# Design review of a minibinder against CutA

The site on the divalent-cation tolerance protein CutA, from unclassified Euryarchaeota, posed a mixed chemical problem: aromatic side chains lay among glutamates along a helix and its adjoining loop. A binder had to cover the nonpolar surface while accommodating the negative charge around it.

Target sequence: MARQAHIRDLNHPYGDRLNPRKYTSRIMSVVKVTTTLPISWKEFEVGEWAHTFLTEGVVACVQIDKIRSMYYWESRANSEEEWRISITTDISILTQLIQSIESVHPYDTPQIIWSAVNSNENYSKWVKEAIK

Starting binder, 76 residues: ERYAYFLMEDEDGWVFAIRNLDRDARDRRSEEEIARAIRESLPELRRMLRERGRRLRRATPISPRGNSIFARVTVR

Co-folded model of the target and the binder:
């Protein structure tokens, strides 16, 4: 969203519907998406899986690390290792990215969560330029 | 057939991946099909290694997954 002047010669003449503070909070194009993969996968399988989204042009960056996941299932506390896949993309391609992840995900009910985030301006520009 | 290529180094060395973009993931692969795909992809593997200052010594098949064939790569 673009900043606008608020008086006729210097600013918008019809009140302040485009408050500069609200511009900053409303322009969150960067989205972080997180999913997980089974620890039984080898690192190279995880890397190749993640690389396909880069090749498709639906992500700017993918980060991969091992995590410990803890949760209740069947009335038992569980603790297991998983691969965490942390993805940075642009809001404009988010739906396509989520659909791509779902179509190739090995779990029946995968965790796929996302949030819009603030970033420094040059980084958000780079993210938008990195997608196709 | 169309292929996408991926090359990475992990703690055990280099791995080369060949994804068949036209293949159904449910199709089984024979050892001959895997070997052929690797042989046909060697020019690209050599190019990718050269970009990283490495030269190919040997590419040995490892277990495939889905539409992707993997090979352990040694360099010289």
């Amino acid at each position: 969203m673009a900043r606008q002047a608020h008086i006729r010669d210097l600013n918008h003449p019809y009140g302040d519907r485009l408050n500069p503070r609200k511009y900053t909070s409303r322009i969150m194009s960067v989205v972080k998406v997180t999913t997980t993969l089974p620890i039984s996968w080898k690192e190279f399988e995880v890397g190749e899986w993640a690389h396909t989204f880069l090749t498709e042009g639906v992500v700017a960056c993918v980060q991969i690390d091992k995590i410990r996941s803890m949760y209740y299932w069947e009335s038992r506390a569980n603790s297991e290792e998983e691969w965490r896949i942390s993805i940075t993309t642009d809001i404009s391609i988010l739906t396509q990215l989520i659909q791509s992840i779902e179509s190739v995900h090995p779990y029946d009910t995968p965790q796929i969560i996302w949030s819009a985030v603030n970033s420094n301006e040059n980084y958000s520009k780079w993210v938008k330029e990195a997608i196709k | 057939e169309r292929y996408a290529y991926f090359l990475m180094e992990d703690e055990d060395g280099w791995v080369f991946a060949i994804r068949n973009l036209d293949r159904d993931a449910r199709d089984r692969r024979s050892e001959e099909e895997i070997a052929r795909a690797i042989r046909e992809s060697l020019p690209e593997l050599r190019r990718m290694l050269r970009e990283r200052g490495r030269r190919l010594r040997r590419a040995t098949p490892i277990s495939p997954r889905g539409n992707s064939i993997f090979a352990r790569v040694t360099v010289r």

The binder met this site with a four-stranded sheet. Its M8, V15, I62 and F70 surrounded target F44, while its R19 and R65 formed salt bridges with target E48 and E45, respectively. All structures and changes in binding described here were computed, and none was measured. A script chose the replacements, applying each set to the running best binder.

(1) The first design combined loop replacement R28P with S68R and I69V in strand 4. Of the old residues only S68 had a steady contact, a hydrogen bond to target E48. Once these were made, the binder was predicted to grip about as tightly as the starting design, which remained the running best. R68 lay against E48 and formed a salt bridge, but binder M8 lost contact with target E43, possibly offsetting any gain.

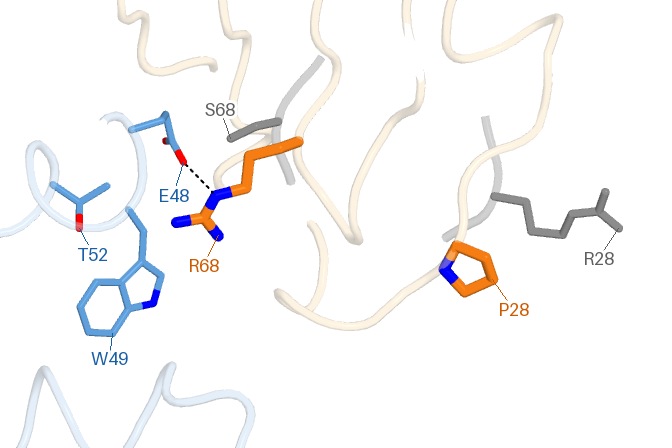
S68R and R28P with target E48, W49 and T52; old side chains are gray, new ones orange and target residues blue. These views use one predicted model apiece and draw its polar contacts as dashes; the discussion ignores those that don't recur across predictions.

(2) D10E lengthened a loop acid that sat near the like charge of target E43, and S63E replaced a strand 3 serine with no steady contact. Applied to the running best, the pair strongly disfavored predicted binding. No reliable bound arrangement emerged. Adding negative charge opposite an acidic helix was a plausible cause.

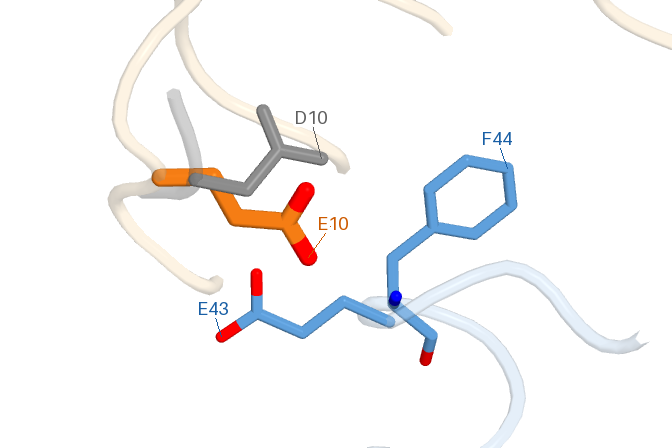
D10E overlaid on the earlier pose, with target E43 and F44.

(3) D10E, again altering the acid near target E43, was paired with R29L at a loop position outside the interface. After these replacements, the binder showed rough parity in predicted affinity with the running best, and neither was kept. E10 only grazed target F44. Its tolerance here suggested that S63E had been the main liability in design 2.

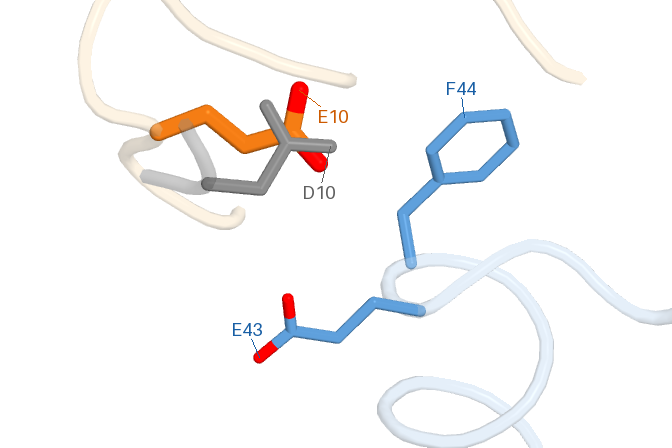
D10E beside target E43 and F44.

(4) R29L was next combined with P64I in strand 3; neither old residue touched the target steadily. The computed result was a large improvement in binding, and this design became the running best. L29 stayed clear of the target and binder I64 merely brushed target E45, but binder S63 gained a hydrogen bond to E45, while M8 left target E43. Removing proline may have let the strand settle against the helix, although P64I was never tested alone.

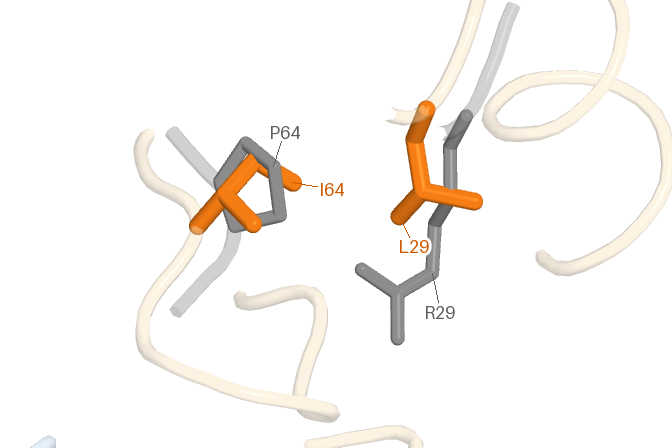
P64I and R29L, with no target residue near enough to draw.

(5) This design carried F6I, I64M and R65Q. In strand 1, F6 had rested on target G47, E48 and H51; in strand 3, I64 had brushed target E45, and R65 had lain against target W41 while pairing with E45. With these made, the binder was expected to grip far more loosely than the running best. It could not be placed with confidence, perhaps because an aromatic contact and a salt bridge were removed together.

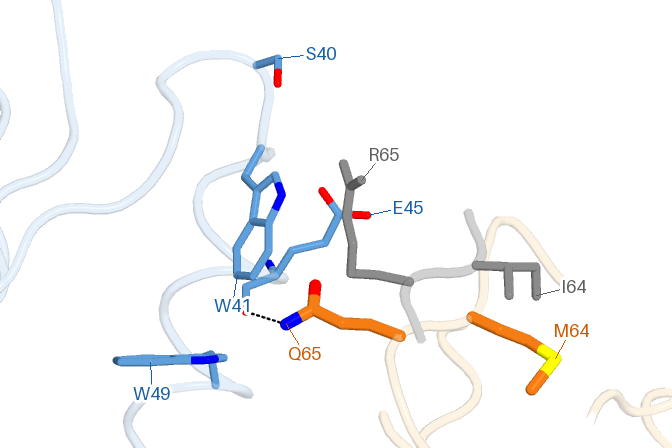
R65Q and I64M with target S40, W41, E45 and W49.

(6) F6L, M8L and R65D replaced the ring over target G47, E48 and H51, a strand 1 methionine on target F44, and the arginine paired with target E45. Together they heavily disfavored modelled binding, leaving no dependable pose. Aspartate would probably repel E45, but its effect could not be separated from those of the two leucines.

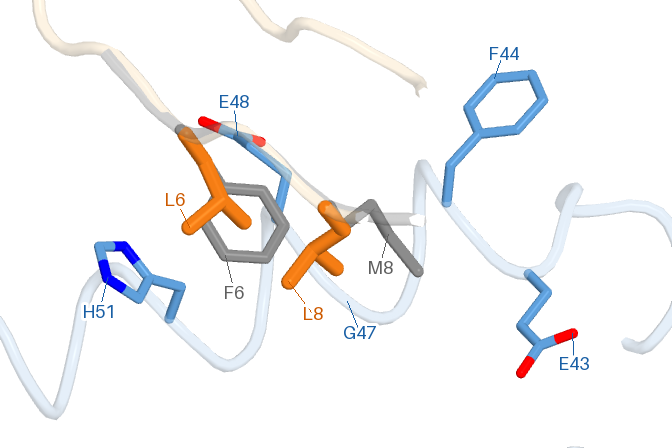
F6L and M8L overlaid on the earlier pose, with target E43, F44, G47, E48 and H51.

(7) R19A removed a strand 2 arginine that paired with target E48 and touched T52, while R65K altered the partner of target W41 and E45. The binder then showed a large loss in predicted affinity, and its placement was uncertain. Alanine could not form a salt bridge, and lysine, though still positive, may have lacked the reach and flat guanidinium group of arginine.

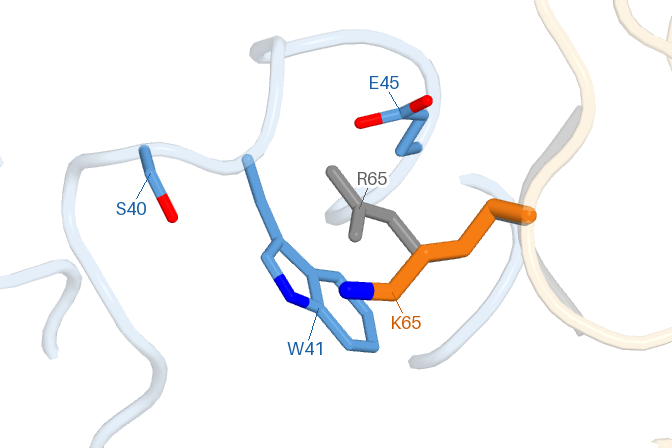
R65K overlaid on the earlier pose, with target S40, W41 and E45.

(8) M8R and V15W changed residues in strands 1 and 2 that both touched target F44. When the binder took them on, the result was a severe predicted loss of binding, with no well-defined complex. A charge and a bulky indole may both have fitted poorly into the nonpolar space around that ring.

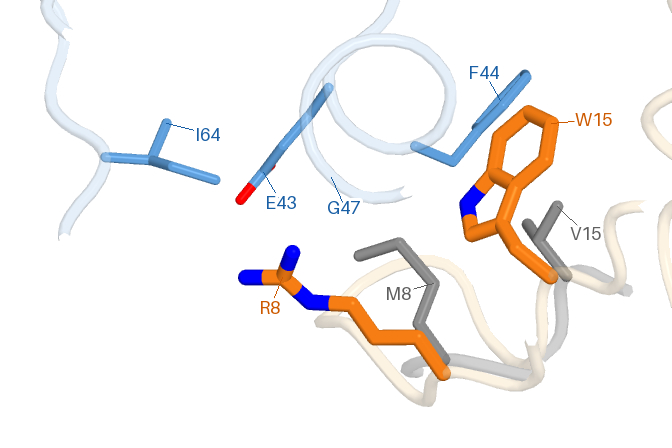
M8R and V15W overlaid on the earlier pose, with the target's E43, F44, G47 and I64.

(9) F6N came with F70M in strand 4. F6 had covered target G47, E48 and H51, and F70 had spanned target F44, E45 and E48. Once both were replaced, the modelled grip was far looser than that of the running best. No trustworthy pose remained, plausibly because neither a small amide nor a flexible thioether could supply the broad face of a ring.

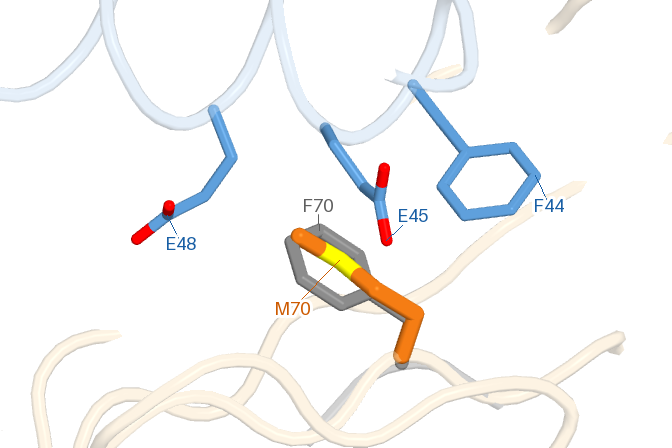
F70M overlaid on the earlier pose, with target F44, E45 and E48.

(10) D10N, R19Q and F70Y altered a loop residue that by then grazed target F44, the arginine paired with target E48, and the central ring of the interface. Applied to the running best, they sharply disfavored computed binding, and the contacts could not be assigned. Glutamine gave up a charge pair, and the tyrosine hydroxyl may have crowded the helix; neutralizing D10 evidently did not compensate.

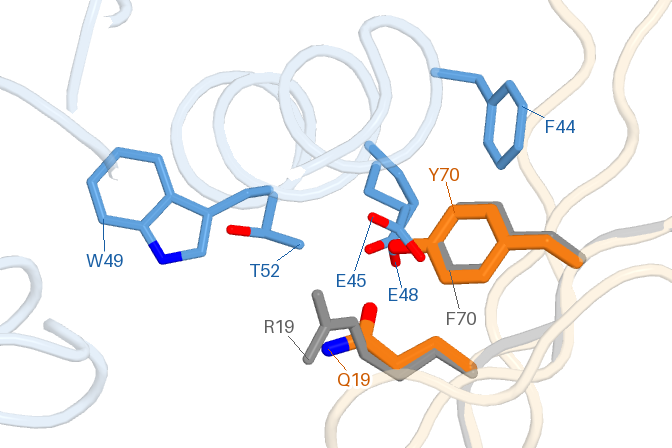
F70Y and R19Q overlaid on the earlier pose, with target F44, E45, E48, W49 and T52.

(11) R19Y and F70M replaced two side chains that converged on target E48. Afterward, predicted affinity fell far below that of the running best, and no convincing complex formed. An aromatic ring at binder position 19 apparently could not make up for losing both the charge there and the ring at 70.

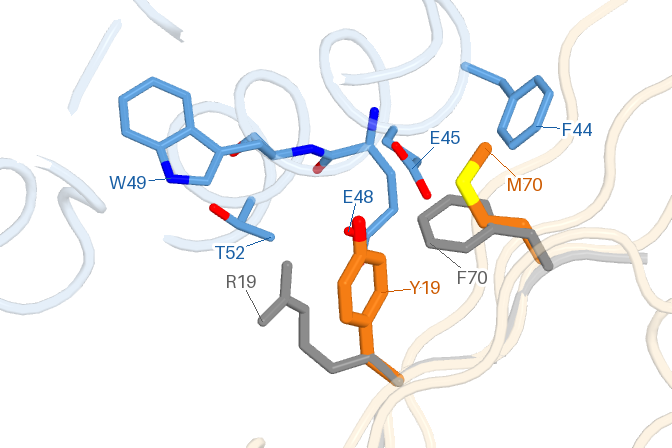
F70M and R19Y overlaid on the earlier pose, with target F44, E45, E48, W49 and T52.

(12) R58A, at a strand 3 position with no steady contact, accompanied S68R, which again replaced the serine hydrogen-bonded to target E48. The predicted result was an improvement in binding, and both were carried forward. R68 lay along E48 and formed a salt bridge. Binder M8 also reached E48, A25 met target V104, and R26 gained a hydrogen bond to the backbone of target E102, while F6 left target G47. Since the same salt bridge brought no net gain in design 1, the benefit probably depended on the accompanying sequence or these wider adjustments.

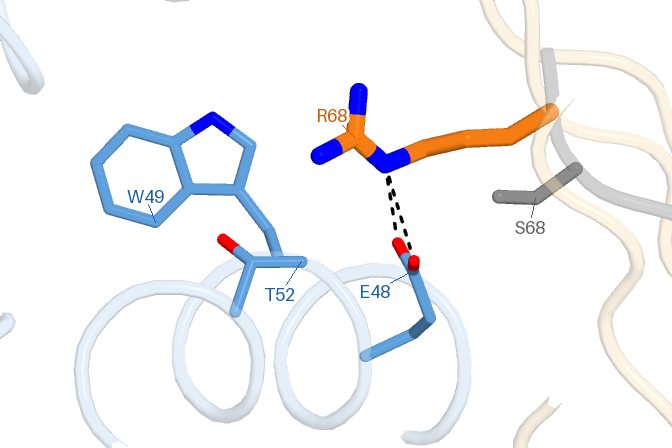
S68R with target E48, W49 and T52.

(13) This design introduced V15F, R26S and R68N. V15 had touched target F44, loop residue R26 had hydrogen-bonded to the target backbone at E102, H105 and Y107, and R68 had paired with target E48. With these made, the binder was predicted to hold far more loosely, and its position was unresolved. Crowding at F44 and the removal of two arginines were all possible contributors.

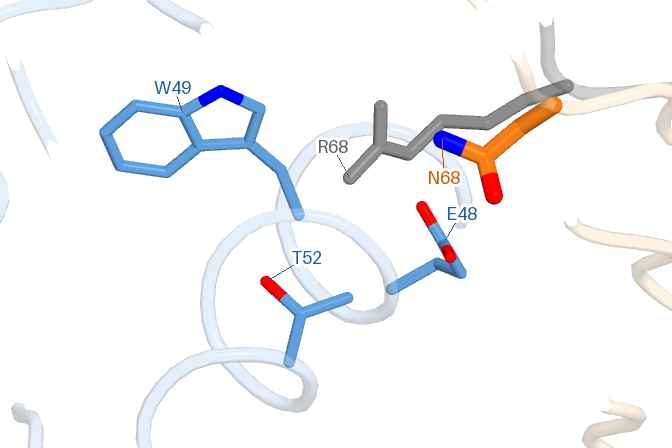
R68N overlaid on the earlier pose, with target E48, W49 and T52.

(14) R26Q changed the same backbone-binding arginine, and R72L replaced a strand 4 residue that only skimmed target F44. Applied to the running best, the pair disfavored predicted binding. Q26 kept only faint contact with target V104 and H105, L72 had no steady partner, and binder M8 left target E48. The lost backbone hydrogen bonds seemed the likeliest explanation, though R72L could have contributed.

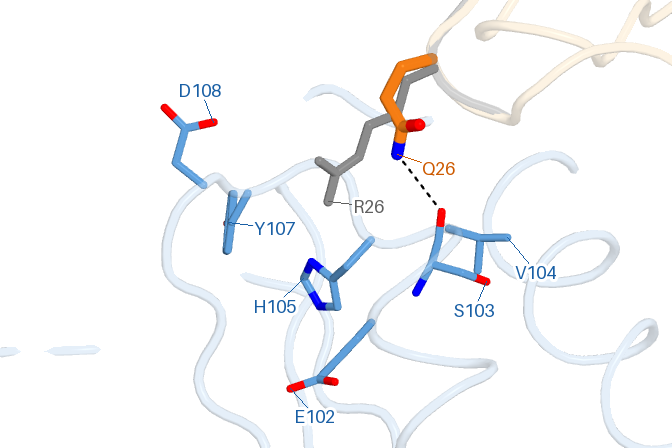
R26Q with target E102, S103, V104, H105, Y107 and D108.

(15) L45A in helix 1 and V73L in strand 4 changed binder residues without steady target contacts, while S63K replaced the serine hydrogen-bonded to target E45. After these replacements, the binder showed a gain in predicted affinity and became the running best. K63 lay against target F44 and E45 and formed a salt bridge with the latter; A45 and L73 stayed out of the interface. Binder F6 regained target G47 and M8 shifted from target E48 to E43, while contacts with target T52 and V104 lapsed. Lysine plausibly suited both ring and acid, although its contribution was not isolated.

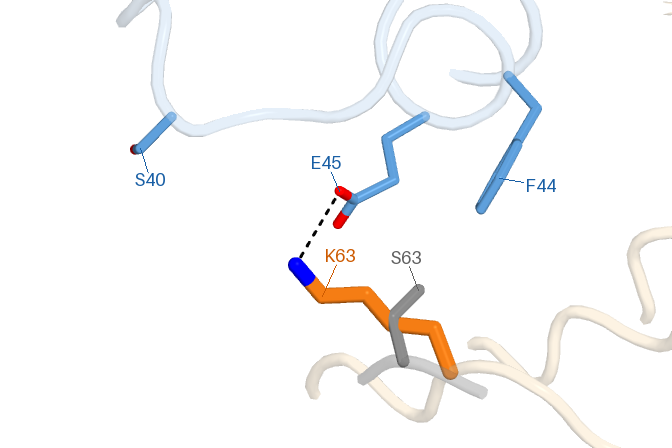
S63K with target S40, F44 and E45.

(16) F6L and R65K made conservative changes to the ring on target G47, E48 and H51 and the arginine on target W41 and E45. Taking them on brought a large computed loss of binding, with no reliable pose. Preserving hydrophobicity and charge was apparently insufficient, suggesting that shape mattered at one or both positions.

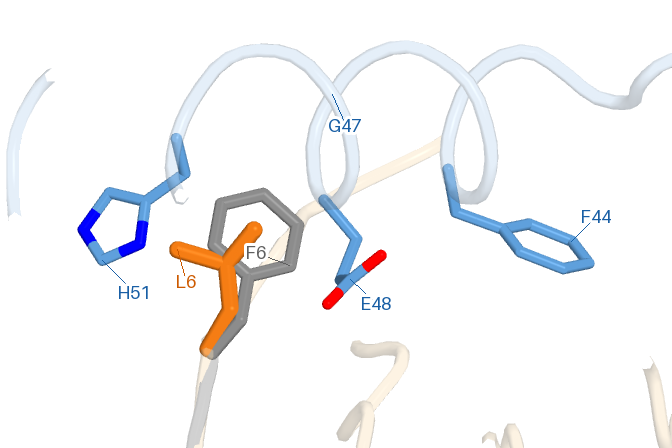
F6L overlaid on the earlier pose, with target F44, G47, E48 and H51.

(17) R19M and F70L replaced an arginine paired with target E48 and the ring across target F44, E45 and E48. Once they were made, the expected grip was far looser than that of the running best, and the bound geometry was uncertain. The substitutes offered neither positive charge nor an aromatic face, and either omission could have been responsible.

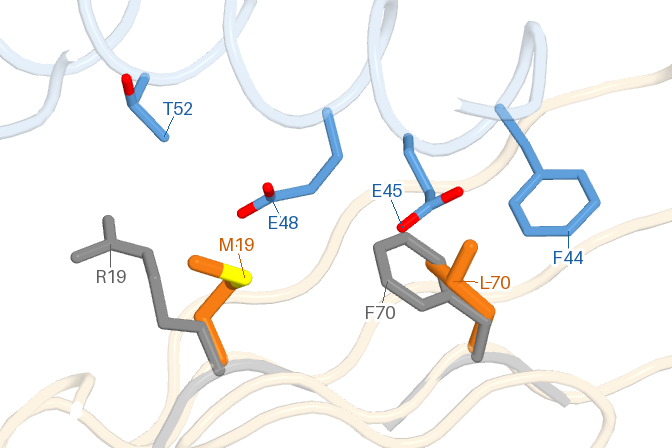
F70L and R19M overlaid on the earlier pose, with target F44, E45, E48 and T52.

Design 15 was the best overall, carrying R29L, L45A, R58A, S63K, P64I, S68R and V73L. It was predicted to bind far better than the start, with a confidently modelled interface.

Final sequence: ERYAYFLMEDEDGWVFAIRNLDRDARDRLSEEEIARAIRESLPEARRMLRERGRRLRAATPIKIRGNRIFARLTVR

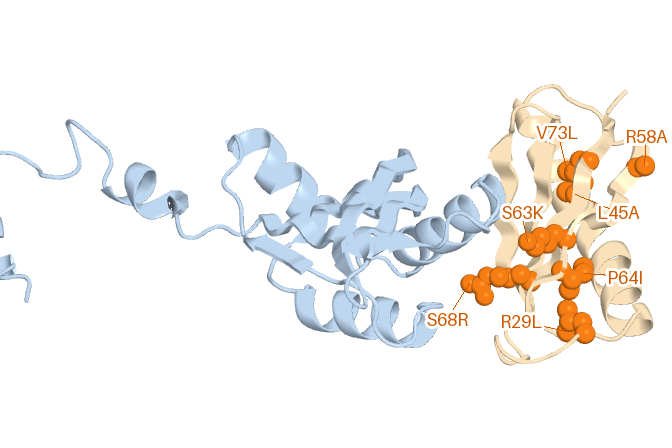
The final complex, with the target pale blue, the binder pale orange and side chains that differ from the start as orange spheres.

For this target, the predictions favored a nonpolar center bordered by positive charge. Binder M8, V15, I62 and F70 enclosed target F44, while F6 covered target G47, E48 and H51, and the small A17 sat against E48. Binder K63 and R65 paired with target E45, and R19 and R68 with target E48, long basic side chains being able to provide both surface contact and a countercharge. The favored designs also had isoleucine in place of proline at binder position 64. Arginine at 26 appeared worth keeping, although its bonds to the target backbone were not among the final design's established contacts.

The predictions argued against an acid at binder position 63 or 65, a large aromatic at 15, or a charge at 8. Every design that replaced F6, R19, R65 or F70 fared far worse, even with similar side chains. Because those replacements always came in combination, the evidence favored preserving the four as a set, without proving each indispensable.